Minibinder mutants against a PTS subunit IIA

The target is subunit IIA of a PTS sugar transporter from Enterobacterales.

Target sequence: MPRTEAAASPVPLMAPSLVLLDEAIPDKYEAIKRLTDNLALHQRAVSGPEAERAIWQREACFSTALGFSVAVPHCKSDAILQNSLSVLRLAAPLPWGDGVDVQLVMMLTLNTQGQTEHMRIFSALARRLMHPAFREQLMHAPTPEALVAFLGAELGG

Starting binder, a 67-residue miniprotein: MSAKAEELKLLLSQLEEFRDEGDFKSVKTLFRILPGDFKELAKALKKGNKTAEAQIKAVEEIVKEAE

Here is the predicted structure of the unmutated complex.
């Protein structure tokens, strides 16, 4: 049984273990698989394959590439145990569909509970991603810890 | 209020804020990164719920304005 302190402290949306920096990934399929396997490794999803399927179900509607070399693959699914924002910074740009290359992949995975609180996160992310300074901070963060601290300050409010 | 109804309310509120600021790029970005298909959210809510129907129309108008 977790102690009262642990029960009063919700699992954070972001953690350094969900940040993958400067990885060489050959294509979109492998980028998504890397991120969803990492979720499962860190007990944020019931399994890598189930999280991956949920991401592809959303991606099939239309590509999540935003321009500015950023993609935001995302889902709301019962496969997600803990709401998570994962970051993959790629060593080199790779195609995300429709002729758009990305180098920063921000994967937002939400369970099917508490969706209204997560609208604030989507909205904050949408607003922040429009700013070049925000994107440059993510592209140049030296460590996963620094990236999480920056995102926490910008998105956690 | 159901989770889907609250999601719609919050979406509209945020889109209205972006529109009032003239930030139509954020309108488009937010709409593109929202969970799932807005059509599915709208289907789940539209049966006889006049508040939801009005909110769905308002979202559609703001997104259309951002085009």
């Amino acid at each position: 049984m977790p102690r009262t302190e642990a029960a009063a402290s919700p699992v954070p949306l972001m953690a350094p273990s969900l940040v993958l920096l400067d990885e060489a990934i050959p294509d979109k399929y492998e980028a998504i698989k890397r991120l969803t396997d990492n979720l499962a490794l860190h007990q944020r999803a019931v399994s890598g394959p189930e999280a991956e399927r949920a991401i592809w179900q959303r991606e099939a509607c239309f590509s999540t590439a935003l321009g500015f070399s950023v993609a935001v693959p995302h889902c709301k699914s019962d496969a997600i145990l803990q709401n998570s924002l994962s970051v993959l910074r790629l060593a080199a740009p790779l195609p995300w569909g429709d002729g758009v290359d990305v180098q920063l992949v921000m994967m937002l995975t939400l369970n099917t509970q508490g969706q209204t609180e997560h609208m604030r996160i989507f909205s904050a992310l949408a607003r922040r991603l429009m700013h070049p300074a925000f994107r440059e901070q993510l592209m140049h963060a030296p460590t996963p810890e620094a990236l999480v601290a920056f995102l926490g300050a910008e998105l956690g409010g | 209020m159901s989770a889907k109804a609250e999601e719609l309310k919050l979406l509209l509120s945020q889109l209205e804020e972006f529109r009032d600021e003239g930030d139509f790029k954020s309108v488009k970005t937010l709409f593109r990164i929202l969970p799932g298909d807005f059509k599915e959210l709208a289907k789940a809510l539209k049966k006889g719920n006049k508040t939801a129907e009005a909110q769905i129309k308002a979202v559609e108008e703001i997104v259309k304005e951002a085009e």

The target site includes a helical face running from Q115 to M130, the stretch from R58 to L66, and nearby V72, H74 and K76. All structures and binding effects here are calculated, not observed. Mutations always refer to the binder, and each mutant is made from and compared with the baseline, the best design so far.

1. L10A+T29A. L10 lies in the binder's first helix and T29 in its second; neither has assignable contacts, because the starting design cannot be placed reliably on the target. Predicted binding is much stronger, and this mutant becomes the baseline. A10 rests against target M119, and A29 against target A126 and M130. Smaller side chains may let both helices approach closely, though the individual contributions are unresolved.

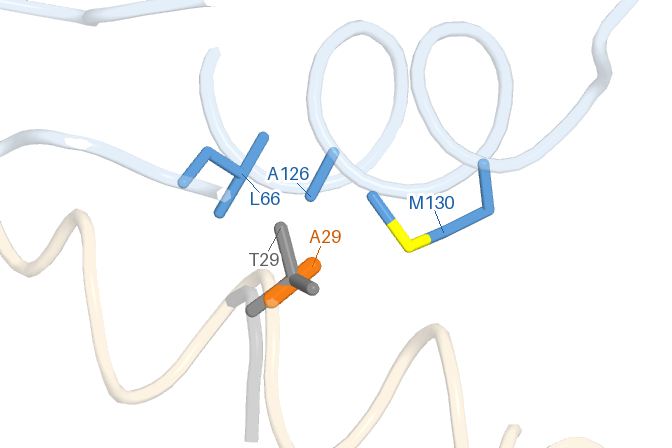
T29A near target L66, A126 and M130, with the old side chain gray, the new one orange and target residues blue. Dashes in these pictures mark polar contacts in a single prediction; only those that persist from model to model count as bonds in the text.

2. K25A+K28L. In the second helix, K25 leans on target M130, while K28 has no persistent partner. The calculation disfavors the pair. A25 only grazes M130, and L28 makes no lasting contact. Binder A42 picks up target F62, but A29 loses target A126, suggesting a less snug seating of this helix.

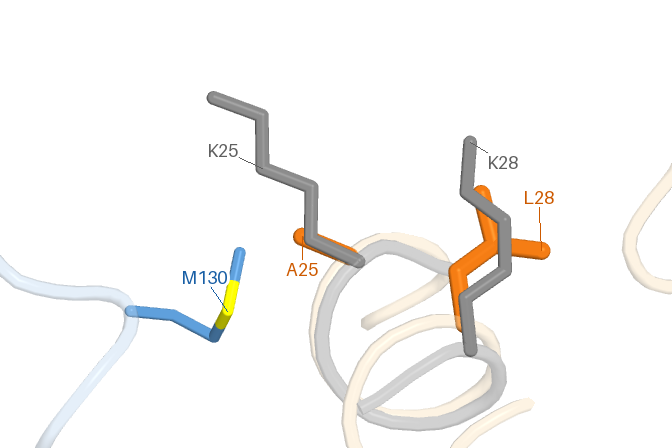
K25A+K28L with target M130.

3. F18E+P35Y. F18, in the first helix, lies against target S123 and R127; P35, in the second, meets target F122. Predicted binding is much weaker, with no dependable binding mode. Glutamate could in principle pair with R127, but it gives up the ring's broad surface, and tyrosine may be too bulky at 35.

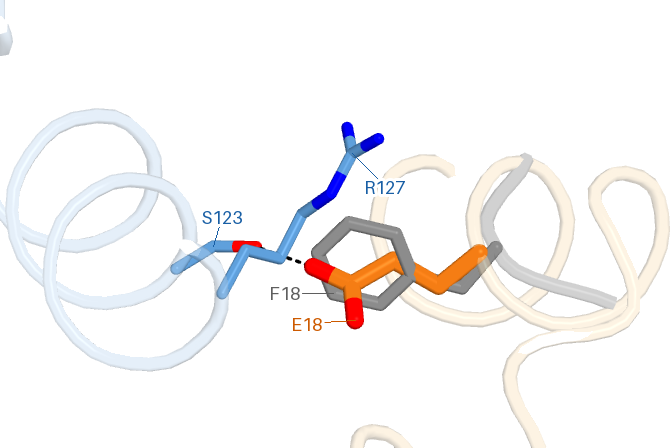
F18E beside target S123 and R127.

4. A29S+I33V. A29 touches target A126 and M130. A helical turn away, I33 nestles among target L66, V72, F122 and A126, its backbone hydrogen-bonded to target H74. Despite the conservative chemistry, predicted binding is sharply reduced and the placement becomes uncertain. An added hydroxyl and a shortened side chain may both suit this nonpolar patch poorly.

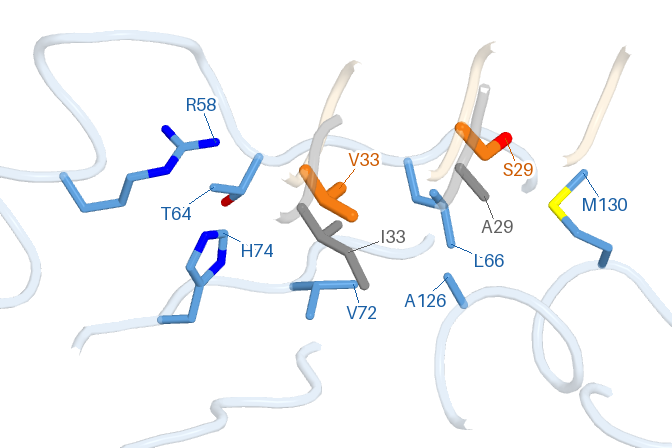
A29S+I33V among target L66, V72, H74, A126 and M130.

5. A29K+I33T. The same binder residues, which share target A126, become charged and polar respectively. This mutant is strongly disfavored by the calculation, which finds no convincing complex. Lysine probably needs more room than alanine leaves, and threonine brings a hydroxyl into greasy surroundings.

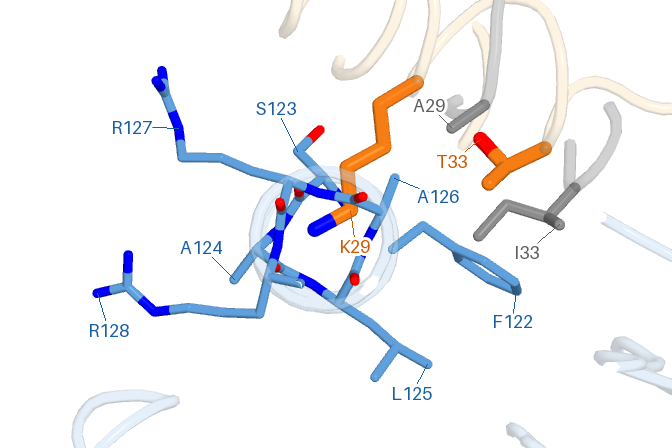
A29K+I33T laid onto the earlier design's pose, near target F122, A126 and R127.

6. A29L+R32L. A29 faces target A126 and M130. R32 lies along target F62 and L66, and hydrogen-bonds to the target's S63 backbone and, through its own backbone, to target R58. Predicted binding drops steeply, leaving no trustworthy pose. Leucine is nonpolar but may overfill position 29, and at 32 it cannot offer side-chain hydrogen bonds.

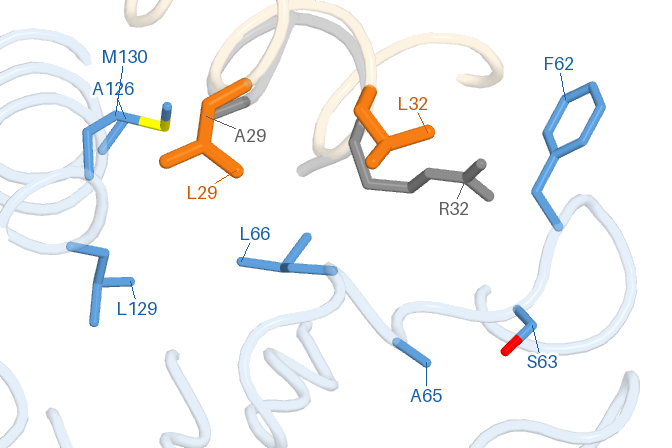
A29L+R32L with target F62, S63, L66, A126 and M130.

7. Q14H+I33T. Q14, in the first helix, touches and hydrogen-bonds to target S123; I33 occupies the patch around target V72 and F122. The calculation heavily disfavors the mutant and cannot dock it reliably. I33T is shared with mutant 5, making it a suspect, although histidine may also miss the bond to S123.

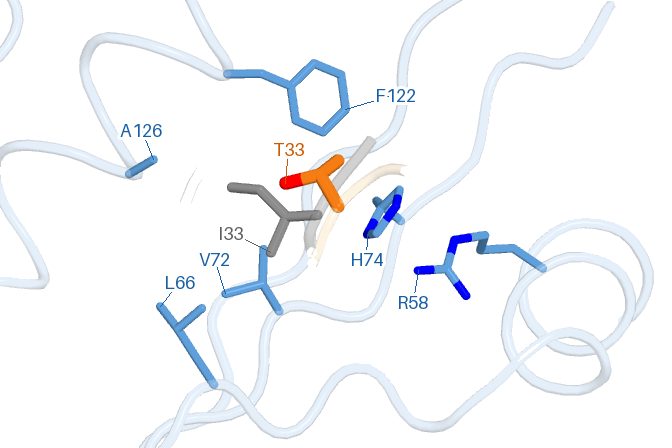
I33T laid onto the earlier design's pose, among target L66, V72, F122 and A126.

8. L11F+E21I. Both are in the first helix, where L11 contacts target M119 and E21 forms a salt bridge with target R127. Predicted binding is far weaker, and the binder's position is unresolved. Isoleucine cannot pair with arginine's charge, and a rigid ring may fit M119 less well than leucine.

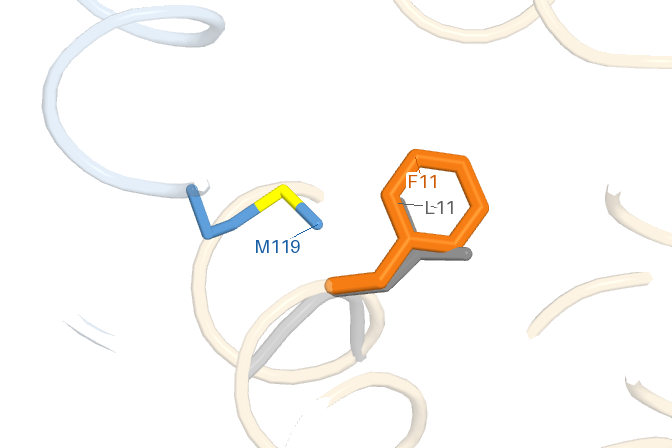
L11F laid onto the earlier design's pose, beside target M119.

9. L11W+D37Y. L11 sits against target M119, and D37, in the second helix, against target C61. The result is a large reduction in predicted binding, with no credible pose. Two large aromatics may crowd the interface, but either could be responsible.

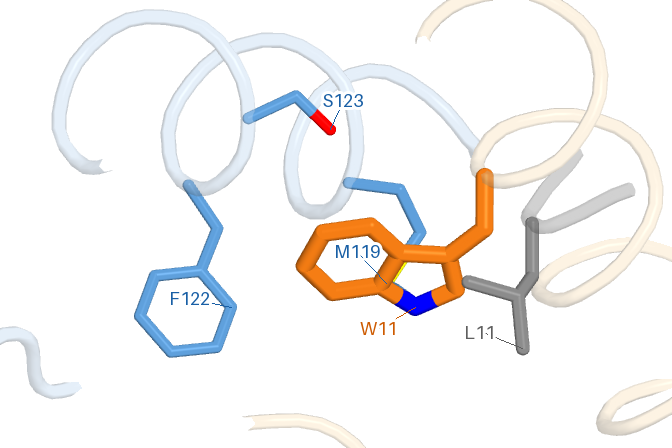
L11W near target M119, F122 and S123.

10. A3T+I33F. A3, near the binder's N-terminus, touches target Q115, while I33 sits among target L66, V72, F122 and A126. Predicted binding is weaker, and the docking is again doubtful. Phenylalanine keeps position 33 nonpolar, so shape may matter as well as hydrophobicity; threonine's lower helix propensity could also contribute.

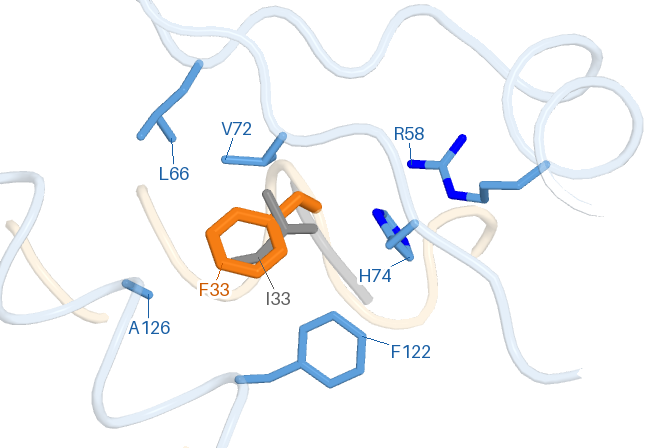
I33F among target L66, V72, F122 and A126.

11. E7D+L11F. On successive turns of the first helix, E7 forms a salt bridge with target K76 and L11 meets target M119. The pair is strongly disfavored, and no well-defined complex emerges. Aspartate keeps the charge but may fall short of K76. Every aromatic tried at 11 accompanies a large predicted loss, though never alone.

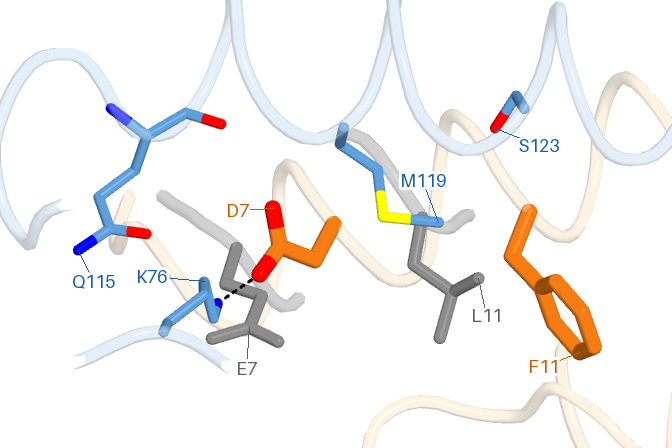
E7D+L11F with target K76, Q115 and M119.

12. S26H+L34K. In the second helix, S26 touches target R127, and the L34 backbone hydrogen-bonds to target R58 and H74. Predicted binding is greatly reduced, without a reliable placement. Lysine could keep those backbone bonds, so the likelier problems are its positive charge near R58 or histidine's bulk beside R127.

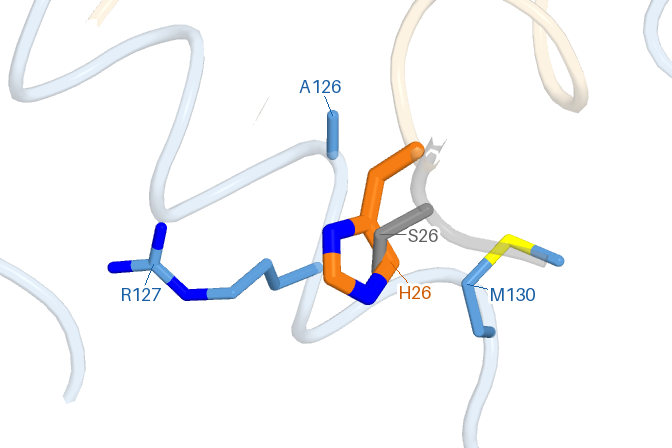
S26H near target A126, R127 and M130.

13. E6I+P35Q. E6, in the first helix, rests against target Q115, and P35 against target F122. The calculation strongly favors this mutant, which becomes the baseline. I6 still meets Q115, while Q35 contacts target F62. Binder K39 also reaches F62 as R32 leaves it, the I33 backbone bonds to target R58, and D37 hydrogen-bonds to target H74. Replacing proline may let the second helix settle differently, and isoleucine may give Q115 a better surface; the credit cannot be divided.

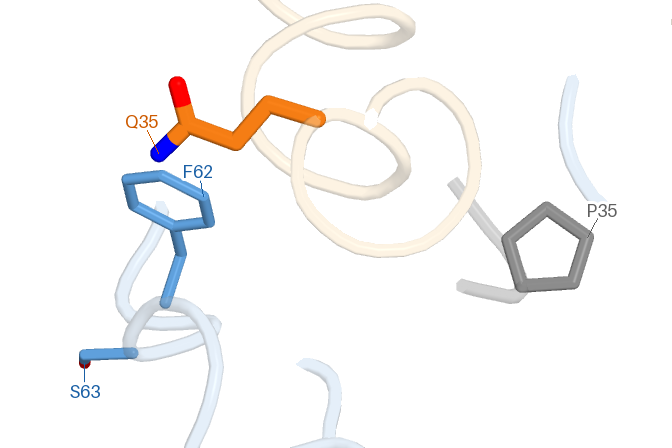
P35Q near target F62 and S63, with the old binder laid onto the new pose.

14. I33N+Q35W. I33 now contacts target V72, F122 and A126, with its backbone bonded to target R58; Q35 lies against target F62. Predicted binding is much weaker, and the pose is no longer dependable. Asparagine probably suits the nonpolar patch badly, and tryptophan, like tyrosine earlier, may be too large at 35.

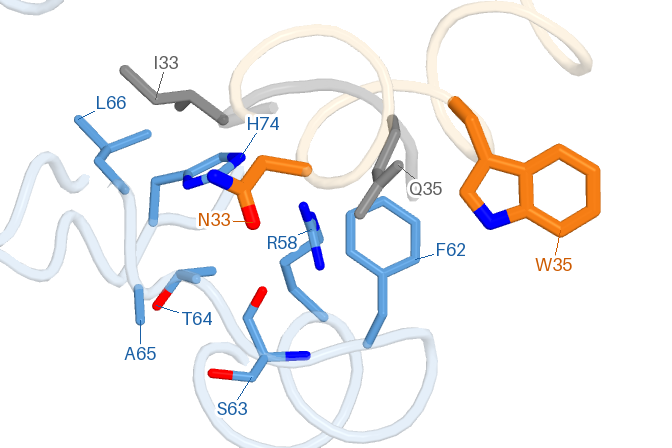
I33N+Q35W near target R58, F62, L66 and H74.

15. A10L+Q35P. These mutations restore starting residues, replacing A10, which touches target T116 and M119, and Q35, which touches target F62. Predicted binding falls a long way. L10 reaches target Q115 as well as T116 and M119, P35 keeps F62, and the I33 backbone bonds to target H74. However, binder L30 loses target S123 and A126, and L34 loses its side-chain contact with H74. The larger leucine may prop the helices away from the target, or proline may alter the second helix's fit.

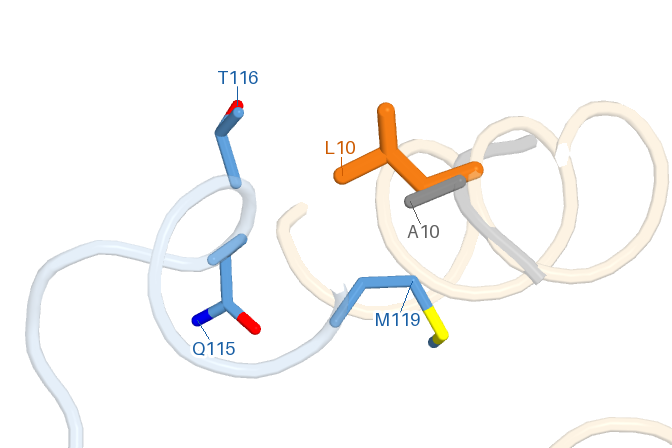
A10L against target Q115, T116 and M119.

16. A3G+L30I. A3 touches target Q115, and L30, in the second helix, spans target F122, S123 and A126. The calculation disfavors this combination. G3 scarcely reaches Q115, while I30 keeps the partners leucine had. The lost methyl contact may matter, as may the lower helix propensity of both replacements.

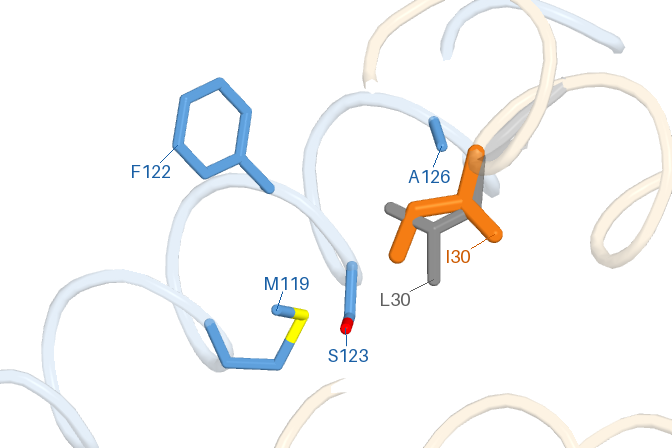
L30I with target M119, F122, S123 and A126.

17. K25E+R32K. K25 now only brushes target M130; R32 lies against target L66 and hydrogen-bonds to the target's A65 backbone. Predicted binding is essentially unchanged, and the baseline stays. E25 remains peripheral, and K32 keeps L66 but loses the hydrogen bond. That bond and the charge at 25 appear dispensable here, unless the effects cancel.

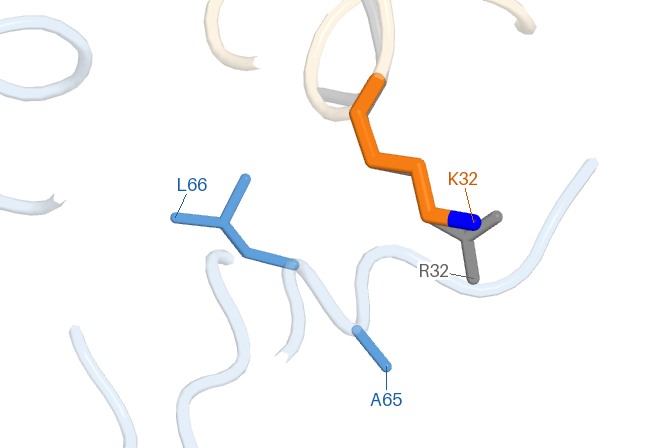
R32K beside target A65 and L66.

The best design is mutant 13, carrying E6I+L10A+T29A+P35Q. It has a confidently modelled interface and far stronger predicted binding than the start.

Final sequence: MSAKAIELKALLSQLEEFRDEGDFKSVKALFRILQGDFKELAKALKKGNKTAEAQIKAVEEIVKEAE

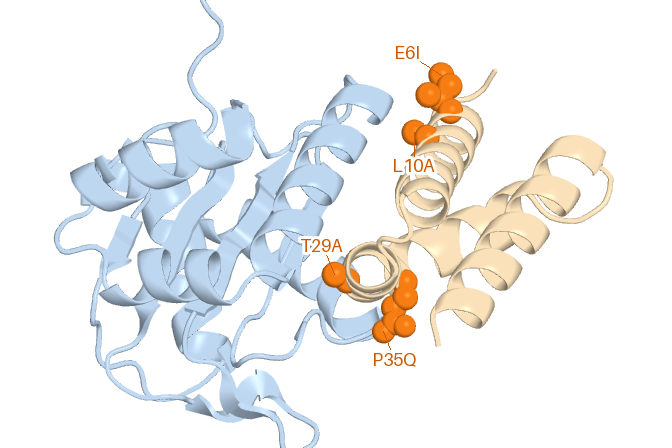
The final complex, target pale blue and binder pale orange, with side chains that differ from the start as orange spheres.

Because mutations come in pairs, preferences at single positions remain inferences. The predictions favor a close-fitting nonpolar core: small alanines at binder 10 and 29, facing target T116/M119 and A126/M130, with L11 on target M119 and L30, I33 and L34 around target F122. Binder F18 and Q14 cover target S123, while A3 and I6 meet target Q115.

Around this core, the favored design sets acidic residues against the target's basic ones: E7 with K76, E21 and D23 with R127, and D37 with R58. Binder Q35 and K39 contact target F62, and either arginine or lysine appears acceptable at 32, against target L66.

The predictions argue against enlarging binder positions 10 or 29, placing aromatics at 11 or 35, restoring proline at 35, making 33 or 34 polar, and shortening or removing the acidic side chains at 7, 21 or 37. Every mutant that replaces I33 is disfavored, even with another nonpolar residue, suggesting that this target wants a match in shape as well as chemistry.